# Mutations in a minibinder against a Mutator family transposase

The target was a Mutator family transposase from Streptosporangiaceae, or possibly one domain of it: MAYDERLEREAIQDVVTRLVARFTGTRSAEQVEAAVRTAYDRFATSPVRDFIPVLVEHDSKELLRGGTV

The starting design was an 85-residue minibinder: PSLATLRVLAAIFDGEVDVDRLPDPRATLRHARVTIATFERLIAELRRLIARESSGAQRRELEYQLRITEELLVGAREVRRQLAA

Predicted starting complex, target first:
Amino acid sequence: MAYDERLEREAIQDVVTRLVARFTGTRSAEQVEAAVRTAYDRFATSPVRDFIPVLVEHDSKELLRGGTV
Amino acid sequence: PSLATLRVLAAIFDGEVDVDRLPDPRATLRHARVTIATFERLIAELRRLIARESSGAQRRELEYQLRITEELLVGAREVRRQLAA
């Protein structure tokens, strides 16, 4: 049976929602979604997934703050 | 881990945890202790996987995850230190 991907995806959506609010005025919602996707894809093969959303959020914030666009 | 726990961890890593302004410092301490135990376990697992990984690209991805997890563990331990006084 598949791992409970719904709980992980819910937490990732929560990350997107919070980062959109945080970066309002400096980054668009589309930019935030792209940063989260980039970070999430980097952890796609991780065998330990309990705190993937925390790792993703941290990495996404670094991408958005440090962006050399 | 609950969404509440994940949100506390995110605040820790942003440096947004001000022990003087926490709405529930006892809950925050409990979350930090659980987080520390979990991240210590995750770090051990990541080190095992890195030791076995033959792909240079995959090893670099695992090493990146390890580095971030170690940073987060340092933050969680600092929160524990401040609140357990």
């Amino acid at each position: 049976m598949a791992y409970d991907e719904r709980l992980e995806r819910e937490a990732i959506q929560d990350v997107v929602t919070r980062l959109v609010a945080r970066f309002t005025g400096t980054r668009s919602a589309e930019q935030v979604e792209a940063a989260v996707r980039t970070a999430y894809d980097r952890f796609a093969t991780s065998p330990v997934r309990d705190f993937i959303p925390v790792l993703v959020e941290h990495d996404s914030k670094e991408l958005l703050r440090g962006g050399t666009v | 881990p609950s969404l509440a726990t994940l949100r506390v961890l995110a605040a820790i890593f942003d440096g947004e945890v001000d022990v003087d302004r926490l709405p529930d410092p006892r809950a925050t301490l409990r979350h930090a202790r659980v987080t520390i135990a979990t991240f210590e376990r995750l770090i051990a697992e990541l080190r095992r996987l890195i030791a076995r990984e033959s792909s240079g690209a995959q090893r670099r991805e695992l090493e990146y995850q390890l580095r971030i997890t170690e940073e987060l563990l340092v933050g969680a331990r600092e929160v524990r230190r401040q609140l357990a006084a």

The binder's three helices met a hydrophobic patch formed by target Val48 and Phe51, in a loop, and Val54 and Leu55, in the following helix. Charged target residues, including Asp14, Arg22, Arg42 and Lys61, also lined the site.

All structures and outcomes here were predicted by a model, and none was measured. Each candidate added one mutation to the baseline, the best design so far, and was compared with it.

## Glu16→Leu

Glu16→Leu came out behind in the prediction and was dropped. The glutamate, in a binder loop, had formed a salt bridge with target Arg22, which leucine cannot do. Losing that pairing may explain the result, but the candidate's placement was too uncertain to read its contacts.

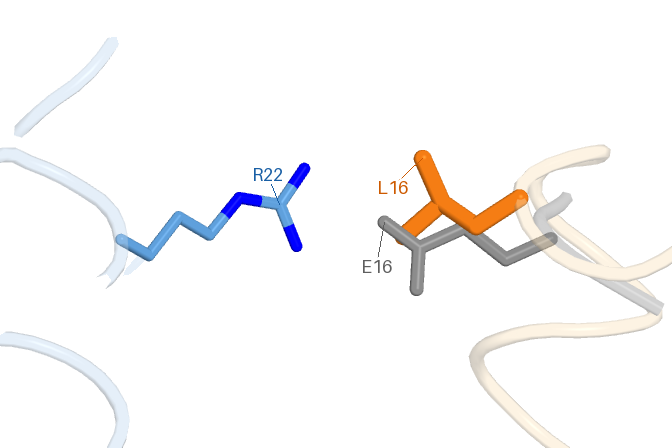
Glu16→Leu, overlaid on the earlier design's pose near target Arg22, with the old side chain gray, the new one orange and target residues blue. The close-ups each come from a single predicted structure, whose polar contacts are dashed; the description keeps to bonds found in a majority of the models.

## Glu61→Met

With Glu61→Met, in helix 3, the candidate came out far ahead in the prediction and became the baseline. Glutamate had made a salt bridge with target Arg42, whereas methionine lay against target Phe43 and Ser46. A flexible nonpolar chain beside an aromatic ring was probably worth more than the charge pair.

Elsewhere, binder Gln58 gained a hydrogen bond to the backbone of target Thr45, and binder Arg7 lost its salt bridge with target Asp14.

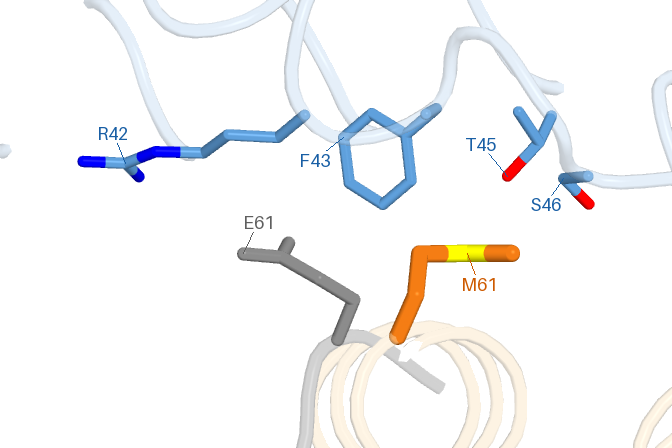
Glu61→Met with target Arg42, Phe43, Thr45 and Ser46.

## Glu45→Gln

Glu45→Gln, in helix 2, was computed to be about neutral and was not kept. Glutamate had only grazed target Val48. The uncharged glutamine settled against it more fully, without evident benefit.

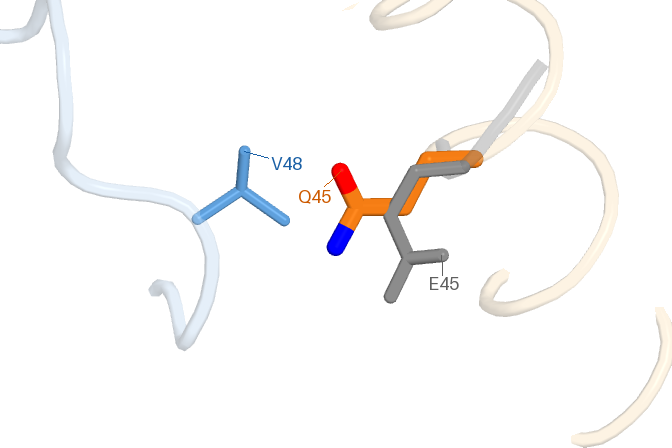
Glu45→Gln beside target Val48.

## Phe39→Ala

Phe39→Ala, in helix 2, was computed to be favorable and was carried forward. The binder's ring had rested on target Phe51, which alanine scarcely reached.

The binder shifted, restoring the salt bridge between its Arg7 and target Asp14, while its Leu3 and Leu6 came away from target Phe51. The bulky ring may have been holding the binder out of a better position.

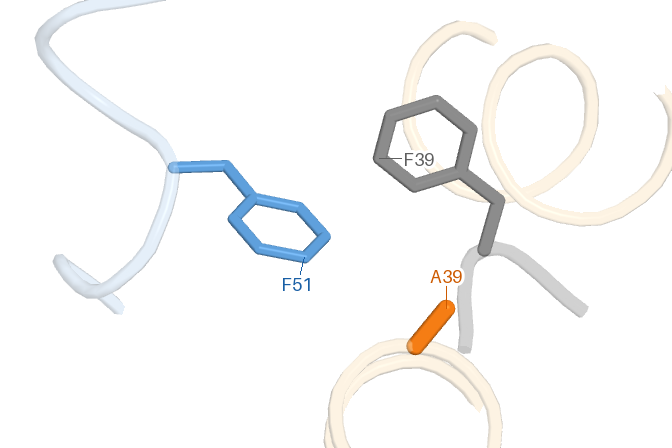
Phe39→Ala beside target Phe51.

## Glu45→Asp

The Glu45→Asp candidate came out about level in the prediction, so the baseline stood. Shortening this helix 2 side chain removed a marginal contact with target Val48 and left no consistent partner, suggesting that the contact contributed little.

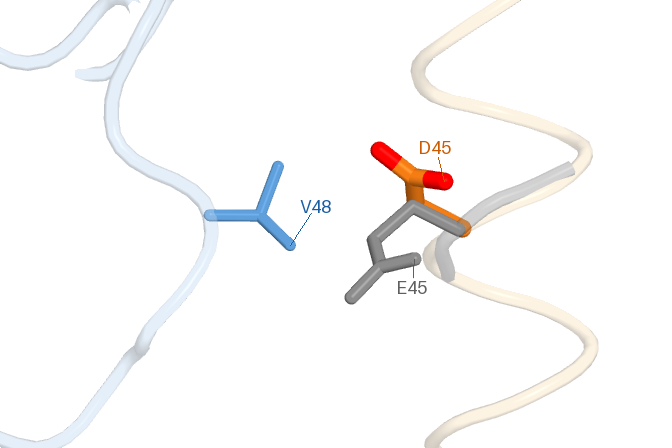
Glu45→Asp near target Val48.

## Thr69→Ile

Thr69→Ile, in helix 3, made little computed difference and was set aside. Both of these branched side chains lay against target Phe51. Binder Leu6 gained contact with target Val54, and binder Thr35 with target Phe51, but the added packing brought no clear advantage.

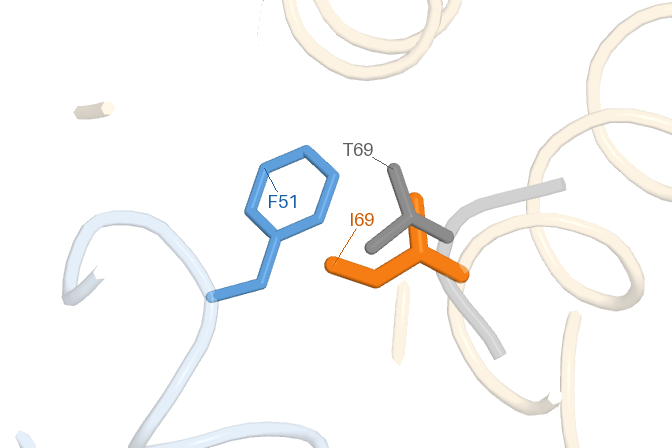
Thr69→Ile with target Phe51.

## Leu9→Ala

Leu9→Ala, in helix 1, was computed to be strongly favorable and joined the baseline. Leucine had pressed against target Phe51 and Val54, while alanine only brushed them.

Binder Leu6 regained target Phe51 as binder Pro1 and Thr69 left it, and binder Glu16 added a salt bridge with target Lys61. As at position 39, removing bulk near the target's ring plausibly let the surrounding residues fit better.

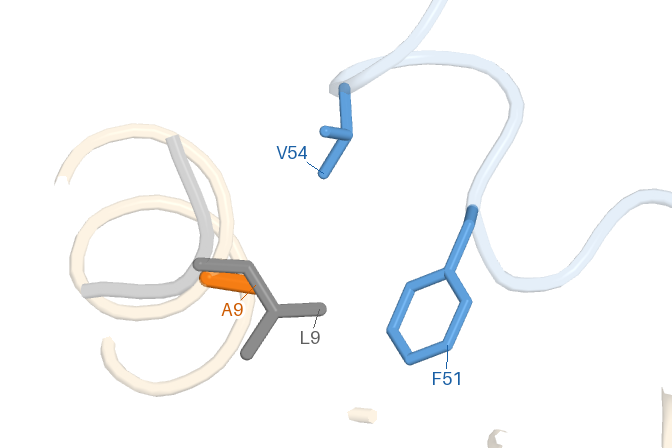
Leu9→Ala with target Phe51 and Val54.

## Leu46→Met

The prediction hardly moved for Leu46→Met, in helix 2, and leucine stayed. Both residues packed against target Val48, consistent with an exchange between nonpolar side chains of similar size.

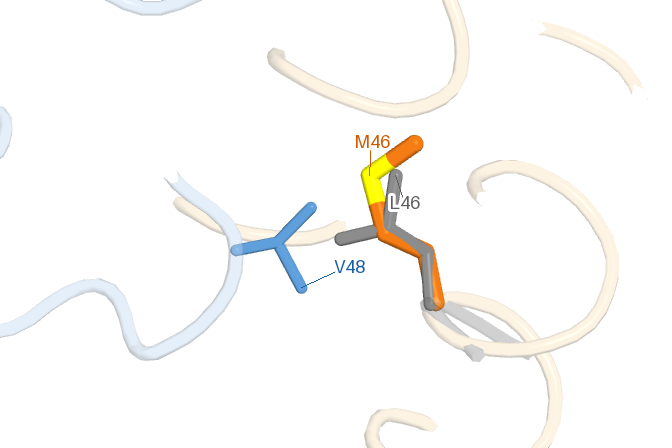
Leu46→Met beside target Val48.

## Glu45→Asp with Ala9 in place

Repeated on the newer baseline, Glu45→Asp was again computed to be about neutral and was not adopted. Glutamate's faint contact with target Val48 disappeared as before, and aspartate found no lasting substitute.

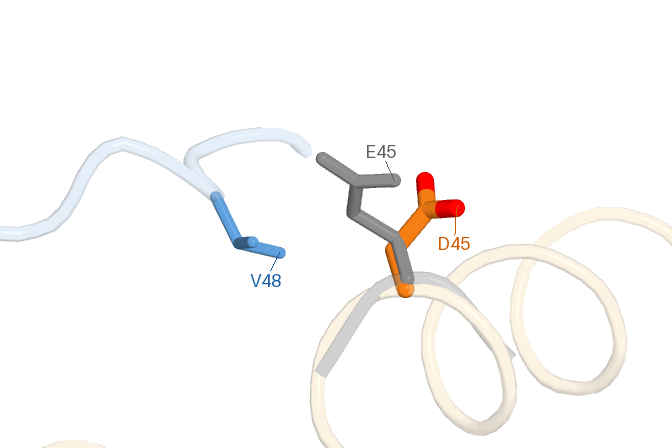
Glu45→Asp and target Val48.

## Leu46→Tyr

Leu46→Tyr came out roughly even in the prediction, leaving the baseline unchanged. Tyrosine preserved the contact with target Val48, although binder Tyr64 lost its contact with target Leu55. Since leucine, methionine and tyrosine fared alike, position 46 seemed tolerant of different large side chains.

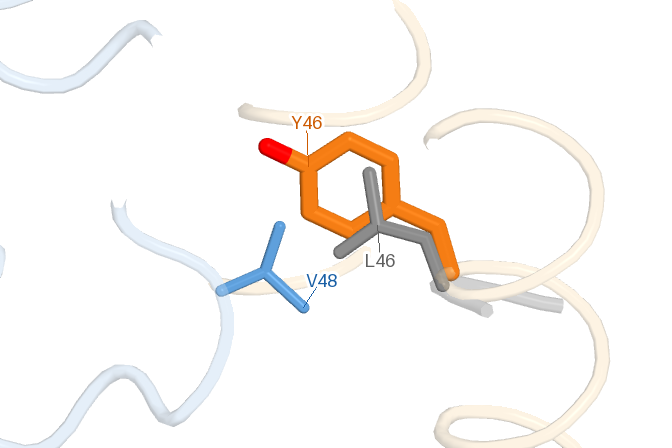
Leu46→Tyr beside target Val48.

## Pro1→Leu

At the binder's N-terminus, Pro1→Leu had little computed effect and was not retained. Leucine rested against target Asp50 just as proline had, and binder Leu6 picked up target Leu7. A charged partner presumably offered little to a larger hydrophobic group.

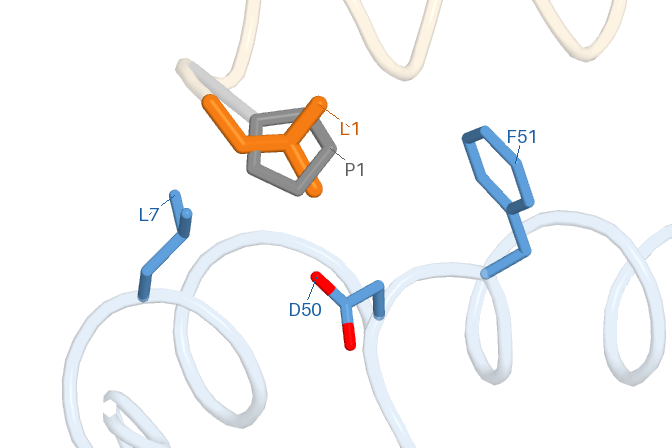
Pro1→Leu with target Leu7, Asp50 and Phe51.

## Phe13→Ile

Phe13→Ile, in helix 1, roughly tied with the baseline in the prediction and was left out. Phenylalanine had packed against target His58, while isoleucine only skimmed that residue and target Val54. A new hydrogen bond from binder Asp14 to target His58 may have offset the lost packing.

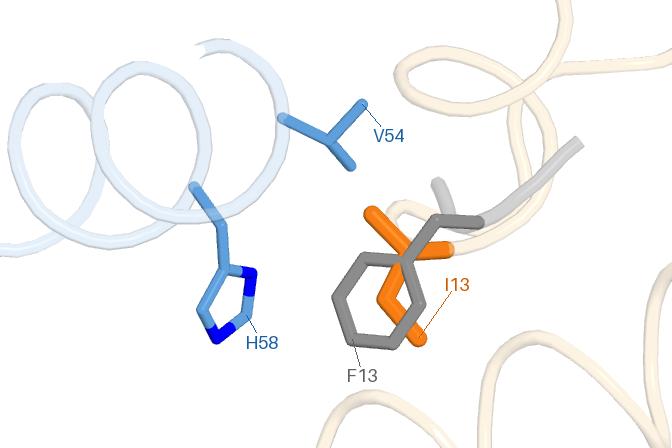
Phe13→Ile with target Val54 and His58.

## Ala10→Ile

Ala10→Ile, in helix 1, came out neither clearly ahead nor behind in the prediction, so alanine remained. Isoleucine turned glancing contacts with target Val54 and Glu57 into fuller packing. Any gain against the valine may have been cancelled by covering part of a charged side chain.

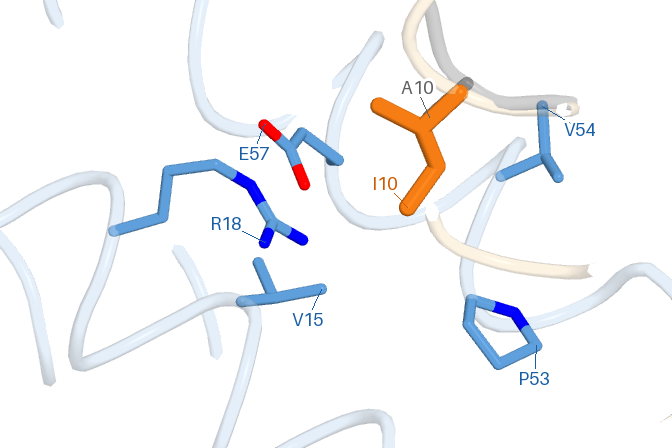
Ala10→Ile with target Val15, Arg18, Pro53, Val54 and Glu57.

## Thr35→Phe

Thr35→Phe, in helix 2, was computed to be strongly unfavorable and was discarded. Threonine had hardly reached target Phe51, and the new ring packed directly against it.

Meanwhile, binder Thr38 lost contact with target Asp50, binder Tyr64 with target Leu55, and binder Gln65 with target Phe43. The extra bulk probably acted as a wedge, gaining a local contact at the expense of the wider fit.

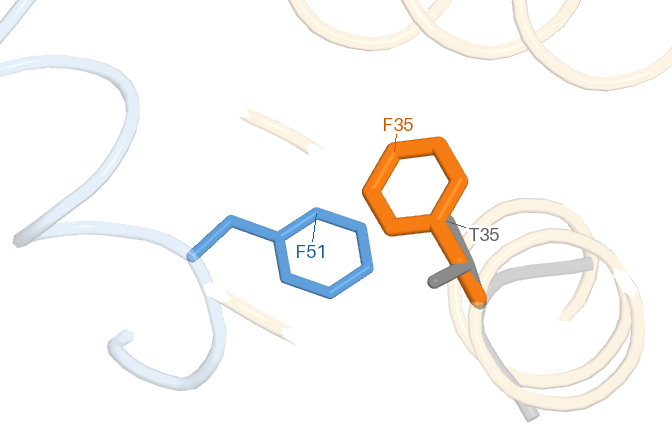
Thr35→Phe beside target Phe51.

## Arg41→Tyr

Arg41→Tyr, in helix 2, left the prediction essentially unchanged and was not carried forward. Arginine's salt bridge with target Asp50 gave way to a slight touch on target Met1. That bridge apparently added little, perhaps because water competed for both charges.

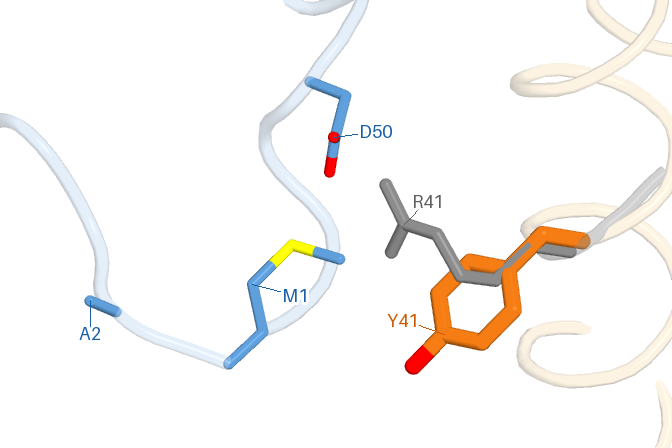
Arg41→Tyr with target Met1, Ala2 and Asp50.

## Gln58→His

The Gln58→His candidate was computed to be on a par with the baseline, and glutamine stayed. From helix 3, both residues made hydrogen bonds to target Thr45, including its backbone, so histidine appeared to do the same job.

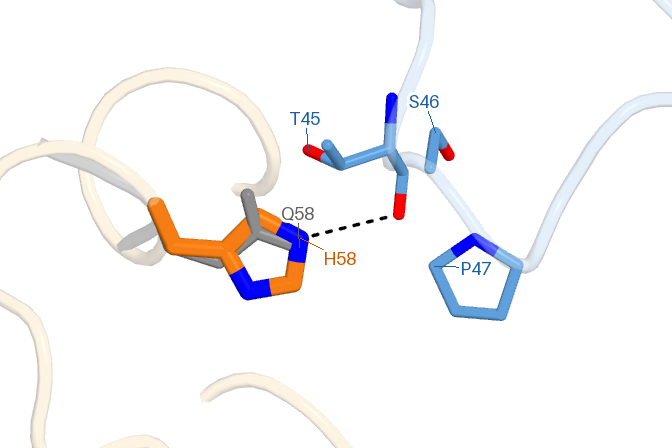
Gln58→His with target Thr45, Ser46 and Pro47.

## Leu9→Ala, Phe39→Ala and Glu61→Met together

The best design carried these three mutations and came out far ahead of the start in the prediction, with a confidently modelled interface.

Its sequence was: PSLATLRVAAAIFDGEVDVDRLPDPRATLRHARVTIATAERLIAELRRLIARESSGAQRRMLEYQLRITEELLVGAREVRRQLAA

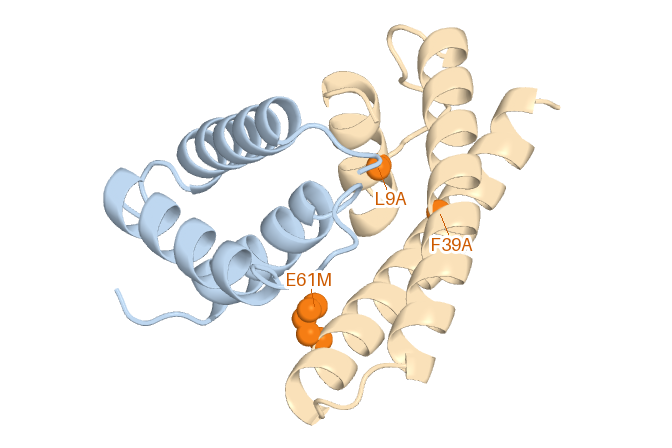
The whole complex, with the target pale blue, the binder pale orange and the side chains from Leu9→Ala, Phe39→Ala and Glu61→Met as orange spheres.

## What this target wants from a binder

The predictions favored room around target Phe51. Binder Leu6, Thr38, Leu42 and Leu72 covered that ring in the best design, while positions 9 and 39 did better as alanine and position 35 did far better as threonine than as phenylalanine. Beside target Phe43, they favored nonpolar methionine over glutamate at binder position 61. Binder Tyr64, Gln65 and Ile68 extended the packing over target Leu55, with the first two also forming hydrogen bonds, though none was itself mutated.

Salt bridges appeared to differ in value. The predictions favored keeping acidic binder Glu16, which faced target Arg22 and Lys61, but tolerated replacing binder Arg41. They accepted several large side chains at binder position 46 and either hydrogen-bonding residue at 58, and were indifferent to the mutations tried at 1, 10, 13, 45 and 69.

For predicted binding, the changes to avoid were crowding target Phe51 and swapping the charge at binder position 16 for a hydrophobic side chain.